A protein surface that mixes oily and charged side chains poses a double problem: a binder must cover the nonpolar groups without stranding the charges, which give up water when they are buried. The ribosomal silencing factor RsfS from the Bacteroidota/Chlorobiota group presented such a surface to a 93-residue minibinder. All structures and outcomes described here were computed, and none was measured in an experiment.

Target sequence: MPTTSVTTSIKKKNRAQDLLIQTIAKALSGKKGENIVMLDLRKITTMADHFILCSGLSENHIKTLADEVIDVCREEIGERPWRKEGLDTKRWVVLDFVDVVVHIFREETRNYYGIERMWSDAAVTRYEDS

Starting binder: MTEEEKKELKKKLRDLAFNHEPEFFELIKEHGPEKAAELAKERVRNSPEWQALKEEFEKMPKKGKKPFEVPPPKPGDENQAIAVFALIDILLA

The two are predicted to dock like this:
């Protein structure tokens, strides 16, 4: 269900986050990232506003997905991650944009650690291609 | 708290949790996830980093429920961020 909604009371911040989230999701989809999911954490915790989860098919695919997110965010909206983790092993990459955190890993790793279960109270949006 | 202050606190929490992530994974291996969460919370709260930021961390809303069950790390996963966000949730609970 591909929707973004912005209330008039906080629309400036939400529009910037929505742009970042959509840019990341489109970058992941453009390089064939699988099972792209957005978790809205704003009502659950203050440590992050959103998680974006994506599965890659291999170490090389995970690197390609991560690089595309970094390049597209920089080129199109001037955003870059504050912290990057896991690019040396390419088993679980984290691109940390502070309010928005991107996780790219193998489906098996994703299911084993259960990130979605950890925040099961989050509102979930699945990114869908055209 | 301003949006800038919230963002800086998020960064500080992540740095704190990330610095303790390897120890948390070792505790999970040794004691299982439930006991590891208890031990990790105590060790993080006794750290100089937490003590220096205690007042700011105490202003954050408590939104945690019960501790999450974190499975033991697989070989090669030791430097992954799984525990970072779980530790933050545990500390804020």
């Amino acid at each position: 269900m591909p929707t973004t909604s912005v209330t008039t009371s906080i629309k400036k911040k939400n529009r910037a986050q929505d742009l970042l989230i959509q840019t990341i999701a489109k970058a992941l989809s453009g390089k064939k990232g699988e099972n792209i999911v957005m978790l809205d954490l704003r009502k659950i915790t203050t440590m992050a506003d959103h998680f974006i989860l994506c599965s890659g098919l291999s170490e090389n695919h995970i690197k390609t997905l991560a690089d595309e997110v970094i390049d597209v965010c920089r080129e199109e909206i001037g955003e870059r991650p504050w912290r990057k983790e896991g690019l040396d092993t390419k088993r679980w990459v984290v691109l940390d944009f502070v309010d928005v955190v991107v996780h790219i890993f193998r489906e098996e790793t994703r299911n084993y650690y259960g990130i979605e279960r950890m925040w099961s109270d989050a509102a979930v949006t699945r990114y869908e291609d055209s | 708290m301003t949006e800038e202050e919230k963002k800086e606190l998020k960064k500080k929490l992540r740095d704190l949790a990330f610095n303790h992530e390897p120890e948390f994974f070792e505790l999970i291996k040794e004691h299982g996830p439930e006991k590891a969460a208890e031990l990790a919370k105590e060790r993080v709260r006794n750290s100089p980093e937490w003590q220096a930021l205690k007042e700011e961390f105490e202003k954050m809303p408590k939104k945690g429920k019960k501790p999450f069950e974190v499975p033991p790390p697989k070989p090669g996963d030791e430097n992954q961020a799984i525990a970072v966000f779980a530790l933050i949730d545990i500390l804020l609970a």

In the starting model, the binder's helix 1 lay against target W82, V98 and neighboring charged residues. A long loop ran past target T46, Y112 and Y113, and helix 4 met target M47, F51 and M118. Each variant was built on the best design so far and compared with it. Replacements always refer to the binder.

The first variant combined E78D and Q80L in the long loop. E78 had no stable partner, while Q80 rested on target W92. Predicted affinity for the target improved. D78 now touched target T89, L80 lay against target Y113, and binder P61, N79 and D89 gained hydrogen bonds to the target. Leucine plausibly suited these aromatic surroundings better than a polar amide, although either replacement could have been responsible. Both were carried forward.

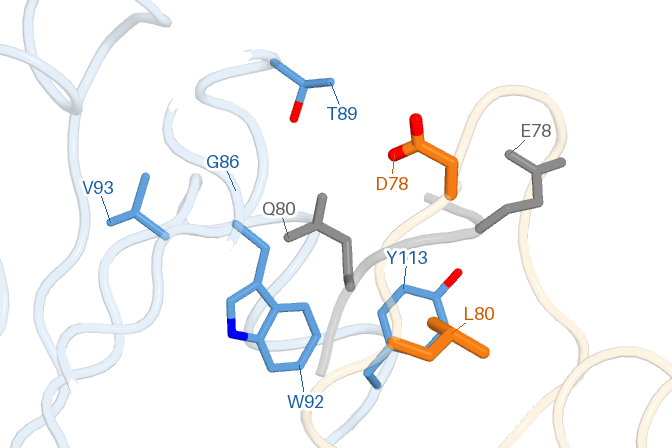
Q80L and E78D near target T89, W92 and Y113, with old side chains in gray, new ones in orange and target residues in blue. Throughout, dashed lines are the polar contacts of just the one model drawn; only those that persist from model to model count as bonds in the text.

Next came K11Q in helix 1, with D78Y. K11 had lain against target W82 and V98, and D78 against target T89. The model indicated a loss in affinity. Q11 kept both neighbors, but Y78 found no lasting partner and binder L80 left target Y113. The bulky tyrosine may have disturbed the loop, though a cost from removing the lysine's charge could not be excluded.

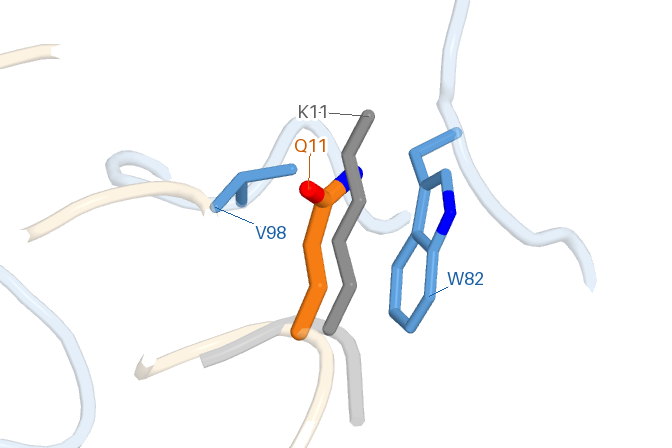
K11Q beside target W82 and V98.

E3Q was paired with D77E. In helix 1, E3 formed a salt bridge with target K13, and in the loop, D77 hydrogen-bonded to target Y113. These replacements left predicted affinity about as it was, and neither was kept. Q3 hydrogen-bonded to the same lysine, and E77 retained the bond to the tyrosine. Each conservative substitute apparently did enough of the original job.

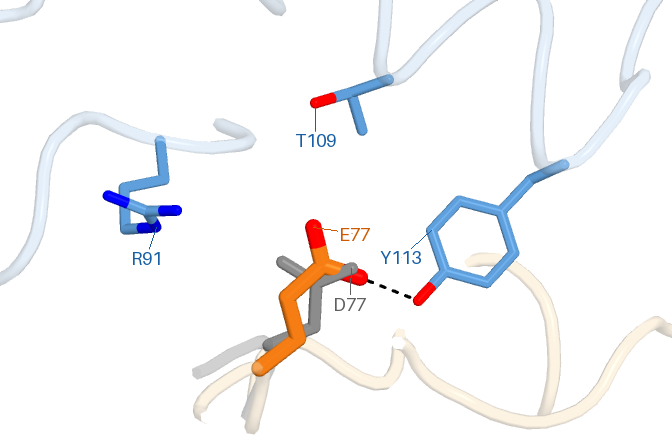
D77E with target R91, T109 and Y113.

R14Y and D78P were then made together. R14, in helix 1, formed a salt bridge with target D96 and hydrogen bonds to the backbone of target M47 and V98, while D78 touched target T89. The computed effect on binding was strongly unfavorable. The binder shifted, and Y14 lay against target W82, R83 and E85, hydrogen-bonding to target D96 but no longer to the backbone. Tyrosine has neither arginine's charge nor its array of donors, which probably mattered, although proline may also have strained the loop.

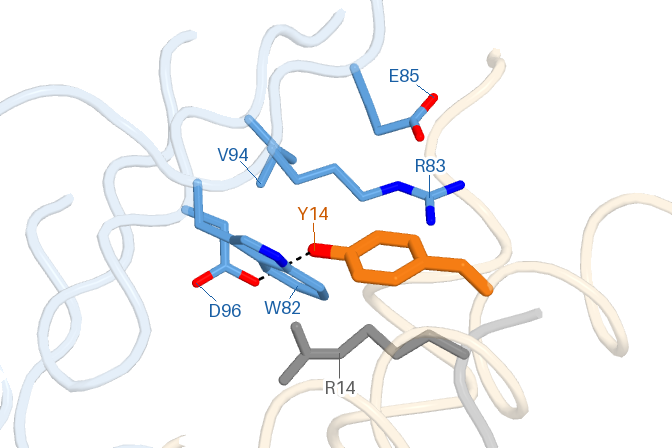
R14Y near target W82, R83, E85 and D96, with the old binder laid onto the new pose.

Another variant carried F18L and P61E. F18, in helix 1, rested on target R83 and E85, and loop residue P61 held target T46 through packing and a backbone hydrogen bond. Predicted affinity fell sharply, and the binder adopted a different pose. L18 only grazed target R83, and E61 had no stable contact. Losing the flat aromatic face, the proline's rigidity or both may have unseated it.

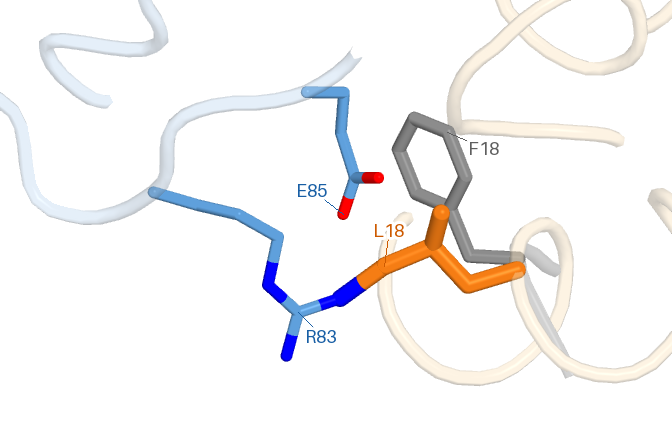
F18L beside target R83 and E85.

M60Q and K66L altered loop residues at the margin of the site. M60 had only brushed target T46, and K66 target M118 and W119. The prediction was a loss in affinity. Q60 settled against target T46 and L66 remained peripheral, but binder P61 lost its hydrogen bond and binder L92 left target M47. The cost may therefore have been indirect, arising from the way the chain lay.

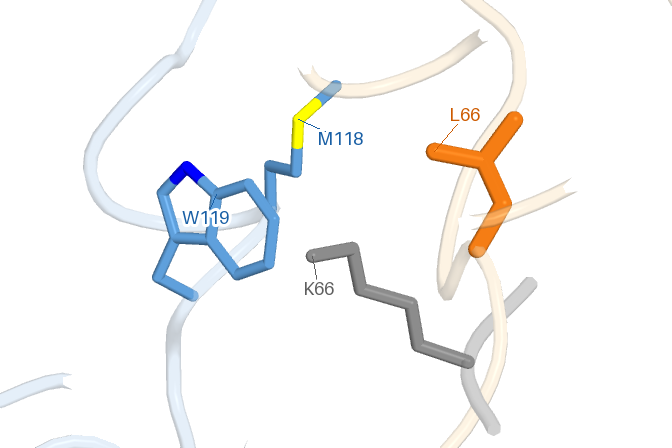
K66L near target M118 and W119.

E3Q returned, this time with D89S in helix 4. E3 had its salt bridge to target K13, while D89 hydrogen-bonded to target T45 and W119 and touched target M47. The pair left modelled affinity essentially unchanged and was not retained. Q3 again hydrogen-bonded to the lysine, whereas the short S89 lost both of the aspartate's bonds. Those bonds were apparently dispensable, a reminder that a visible interaction need not contribute much.

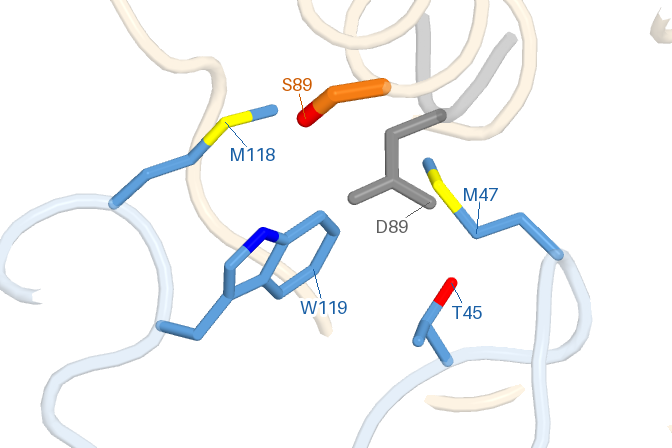
D89S among target T45, M47, M118 and W119.

K10L and L92K exchanged charged and nonpolar character at separate sites. K10, in helix 1, formed salt bridges with target D49 and D99, though it also lay near the like charge of target K13. L92, in helix 4, covered target M47. The computed effect was unfavorable. L10 touched target M47 and V98 but could not pair with the aspartates, and K92 made no lasting contact. Each site seemed to have lost the chemistry that suited it.

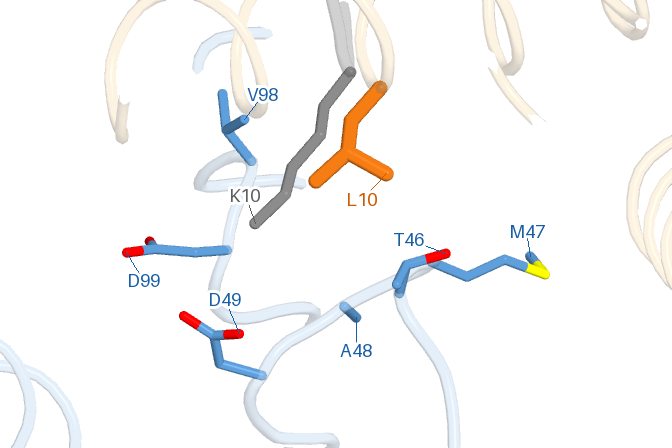
K10L near target M47, D49, V98 and D99.

D78P was next combined with F85Q. D78 touched target T89, and F85 reached from helix 4 into a pocket formed by target M47, F51, V101, H103 and W119. Predicted affinity was greatly reduced. P78 had no stable partner, and Q85 reached only target M47 and F51. A flexible, polar amide was probably a poor filling for this largely nonpolar pocket, although the proline's share could not be separated.

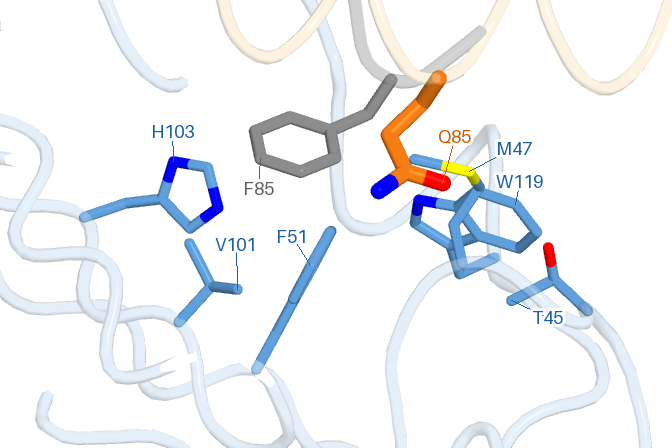
F85Q with target M47, F51, V101, H103 and W119.

F85Y added a hydroxyl to the ring in that same pocket. It came with G76L, at a loop glycine that had only grazed target R91. The model pointed to a loss in affinity. Y85 hydrogen-bonded to target D96 and kept target F51 and V101, but lost target M47, H103 and W119. L76 made a backbone hydrogen bond to target R91. The hydroxyl may have drawn the ring out of its seat, at a cost the new bonds did not repay.

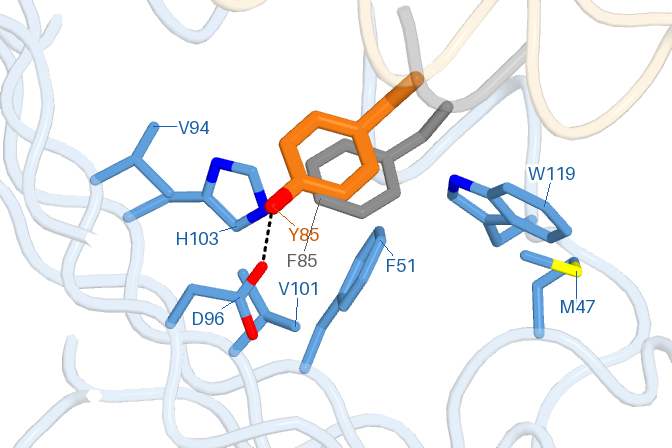
F85Y with target M47, F51, D96, V101, H103 and W119.

A86I and I88V changed side-chain sizes in helix 4. A86 had scarcely reached target M118 and W119, while I88 lay on target M47. Together they left predicted affinity about the same, and neither was adopted. I86 leaned on target M118, and V88 still met target M47. These positions seemed tolerant of other aliphatic residues, unless a gain at one had offset a loss at the other.

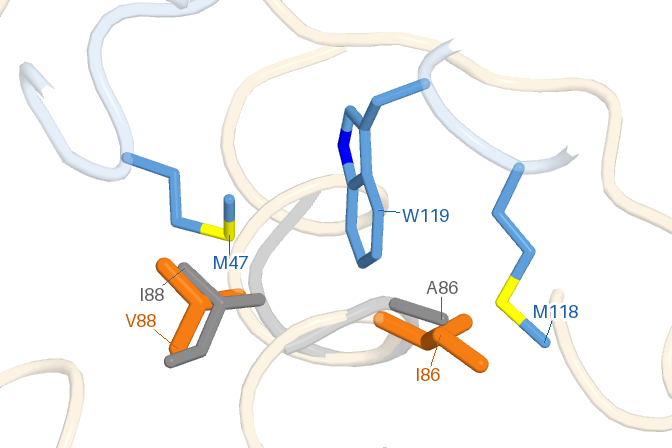
A86I and I88V beside target M47, M118 and W119.

K66S and P71I both fell in the long loop. K66 had brushed target M118 and W119, and P71 sat against target Y112 and Y113. The modelled effect on binding was unfavorable. I71 kept both tyrosines and S66 remained marginal, so the local contacts explained little. Elsewhere, binder P61 and D89 each lost a hydrogen bond, which suggested a subtle rearrangement.

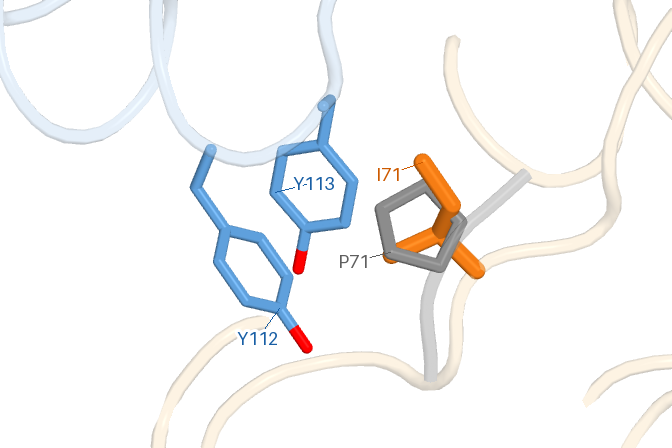
P71I against target Y112 and Y113.

K62T was made together with F85A. Loop residue K62 had no regular partner, whereas F85 filled the pocket lined by target M47, F51 and V101. Predicted affinity dropped steeply. T62 gained contact with target T45, but A85 made no stable contact at all. A methyl group could not fill the space left by a ring, and the empty pocket was the likeliest cause, in keeping with the other variants at this position.

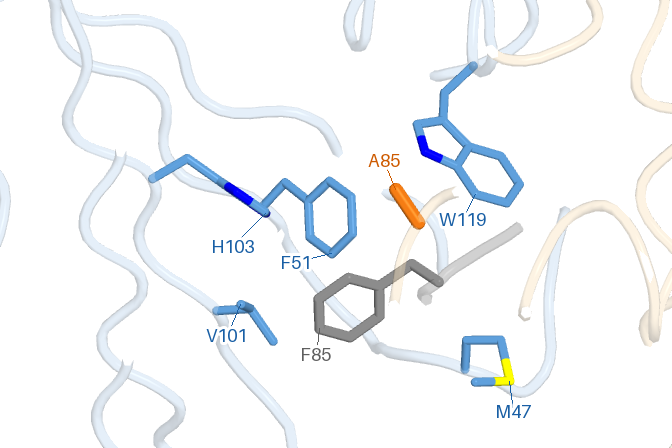
F85A with target M47, F51, V101, H103 and W119.

P71D and L80K introduced charges into the loop. P71 had rested on target Y112 and Y113, and L80 on target Y113. The calculation indicated a loss in affinity. D71 formed a salt bridge with target R117 and kept target Y112, but neither it nor K80 held target Y113. An exposed ion pair, competing with water, was probably poor compensation for nonpolar cover on the ring.

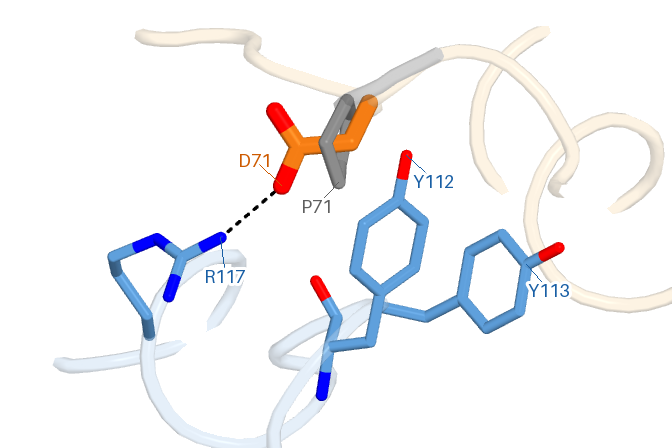
P71D near target Y112, Y113 and R117.

R14E was combined with D89Y. R14 had bound target D96 and the nearby backbone, and D89 had hydrogen-bonded to target T45 and W119. The pair severely weakened predicted affinity, and the model could not place the binder reliably, so no new contacts could be assigned. Glutamate would be expected to repel target D96, and tyrosine might have crowded the space beside target W119. Since serine had been tolerated at binder position 89, the loss of that aspartate's bonds was an unlikely explanation by itself.

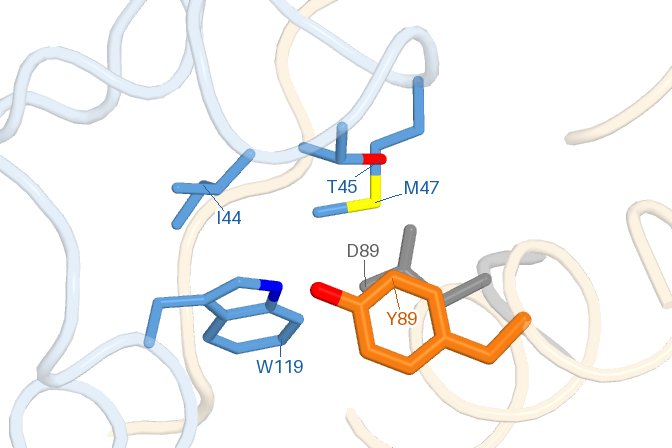
D89Y near target T45, M47 and W119, with the variant laid onto the earlier design's pose.

F25L in helix 1 and R45K in helix 2 replaced residues that had no regular contact with the target. The computed effect on binding was favorable, and both were carried forward. Neither new side chain engaged the target, although binder L80 now touched target W92 as well as Y113. The contacts did not readily explain the gain, which may have come from an adjustment within the binder's own fold.

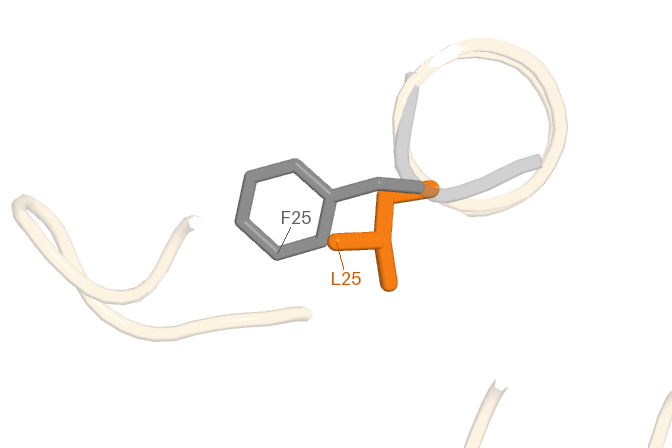
F25L, with no target residue close enough to be drawn.

On this new background came P73M and L92S. Loop residue P73 had only grazed target Y113, while L92 covered target T46 and M47. Predicted affinity was much reduced. M73 remained marginal, S92 lost hold of the target, and binder P61 and L80 lost contacts too. As with L92K, removing nonpolar cover from target M47 was a plausible cause, though the loop may also have missed its proline.

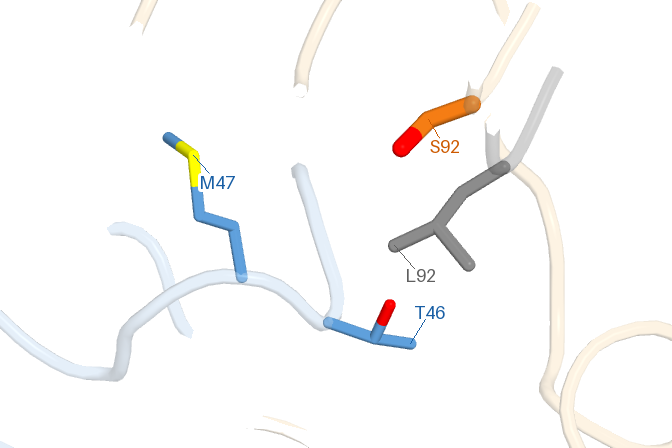
L92S beside target T46 and M47.

F57L in helix 3 was paired with P71L. F57 had no stable contact with the target, and P71 lay on target Y112 and Y113. The model showed no real difference in affinity, and neither replacement was kept. L57 made no lasting contact, and L71 retained only target Y112. Proline was thus apparently not essential here, and the earlier predicted losses at this position may have owed something to the accompanying replacements.

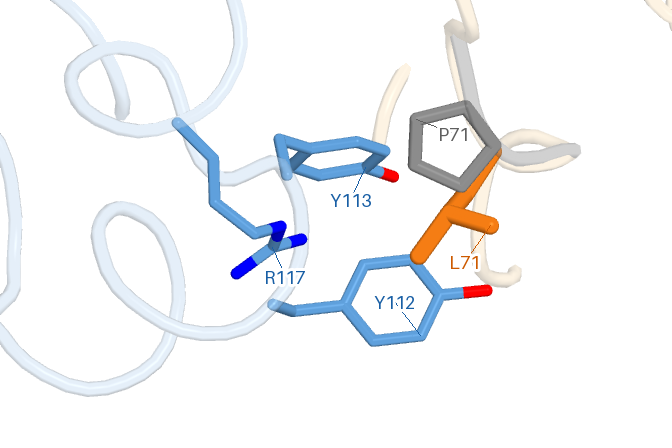
P71L near target Y112, Y113 and R117.

The best design overall carried F25L, R45K, E78D and Q80L. Its predicted binding was far better than that of the starting binder, and its interface was modelled with confidence.

Final binder: MTEEEKKELKKKLRDLAFNHEPEFLELIKEHGPEKAAELAKERVKNSPEWQALKEEFEKMPKKGKKPFEVPPPKPGDDNLAIAVFALIDILLA

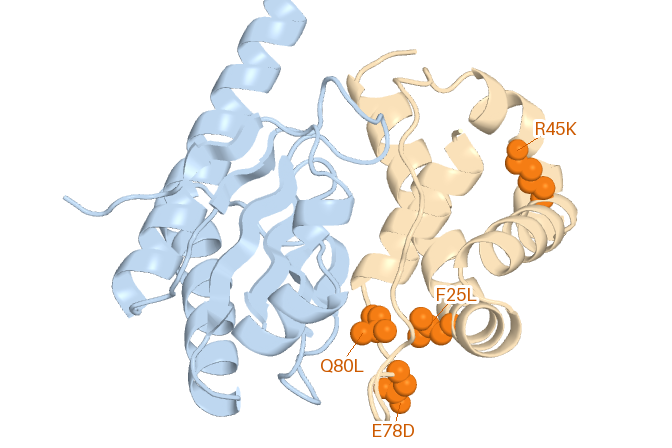
The final complex, with the target in pale blue, the binder in pale orange and side chains that differ from the start as orange spheres.

Because the replacements came in pairs, the preferences of single positions remained inferences. The predictions most consistently favored phenylalanine at binder position 85, filling the pocket of target M47, F51, V101, H103 and W119. Around it they favored nonpolar side chains, with binder L92 over target T46 and M47 and binder L80 against target W92 and Y113. Along helix 1 they favored positive charge, with R14 engaging target D96 and the neighboring backbone and K10 pairing with target D49 and D99. Binder F18 and P61 also appeared worth preserving, though they were only changed together.

The predictions allowed conservative changes at binder positions 3, 77, 86 and 88, serine at 89 and leucine at 71. They disfavored shrinking or adding polarity to the ring at 85, removing the positive charges at 10 and 14, putting polar residues at 92 or lysine at 80, and placing proline or tyrosine at 78. Above all, they favored keeping the target's nonpolar surface covered and its aspartates paired over adding new polar contacts at the edge of the site.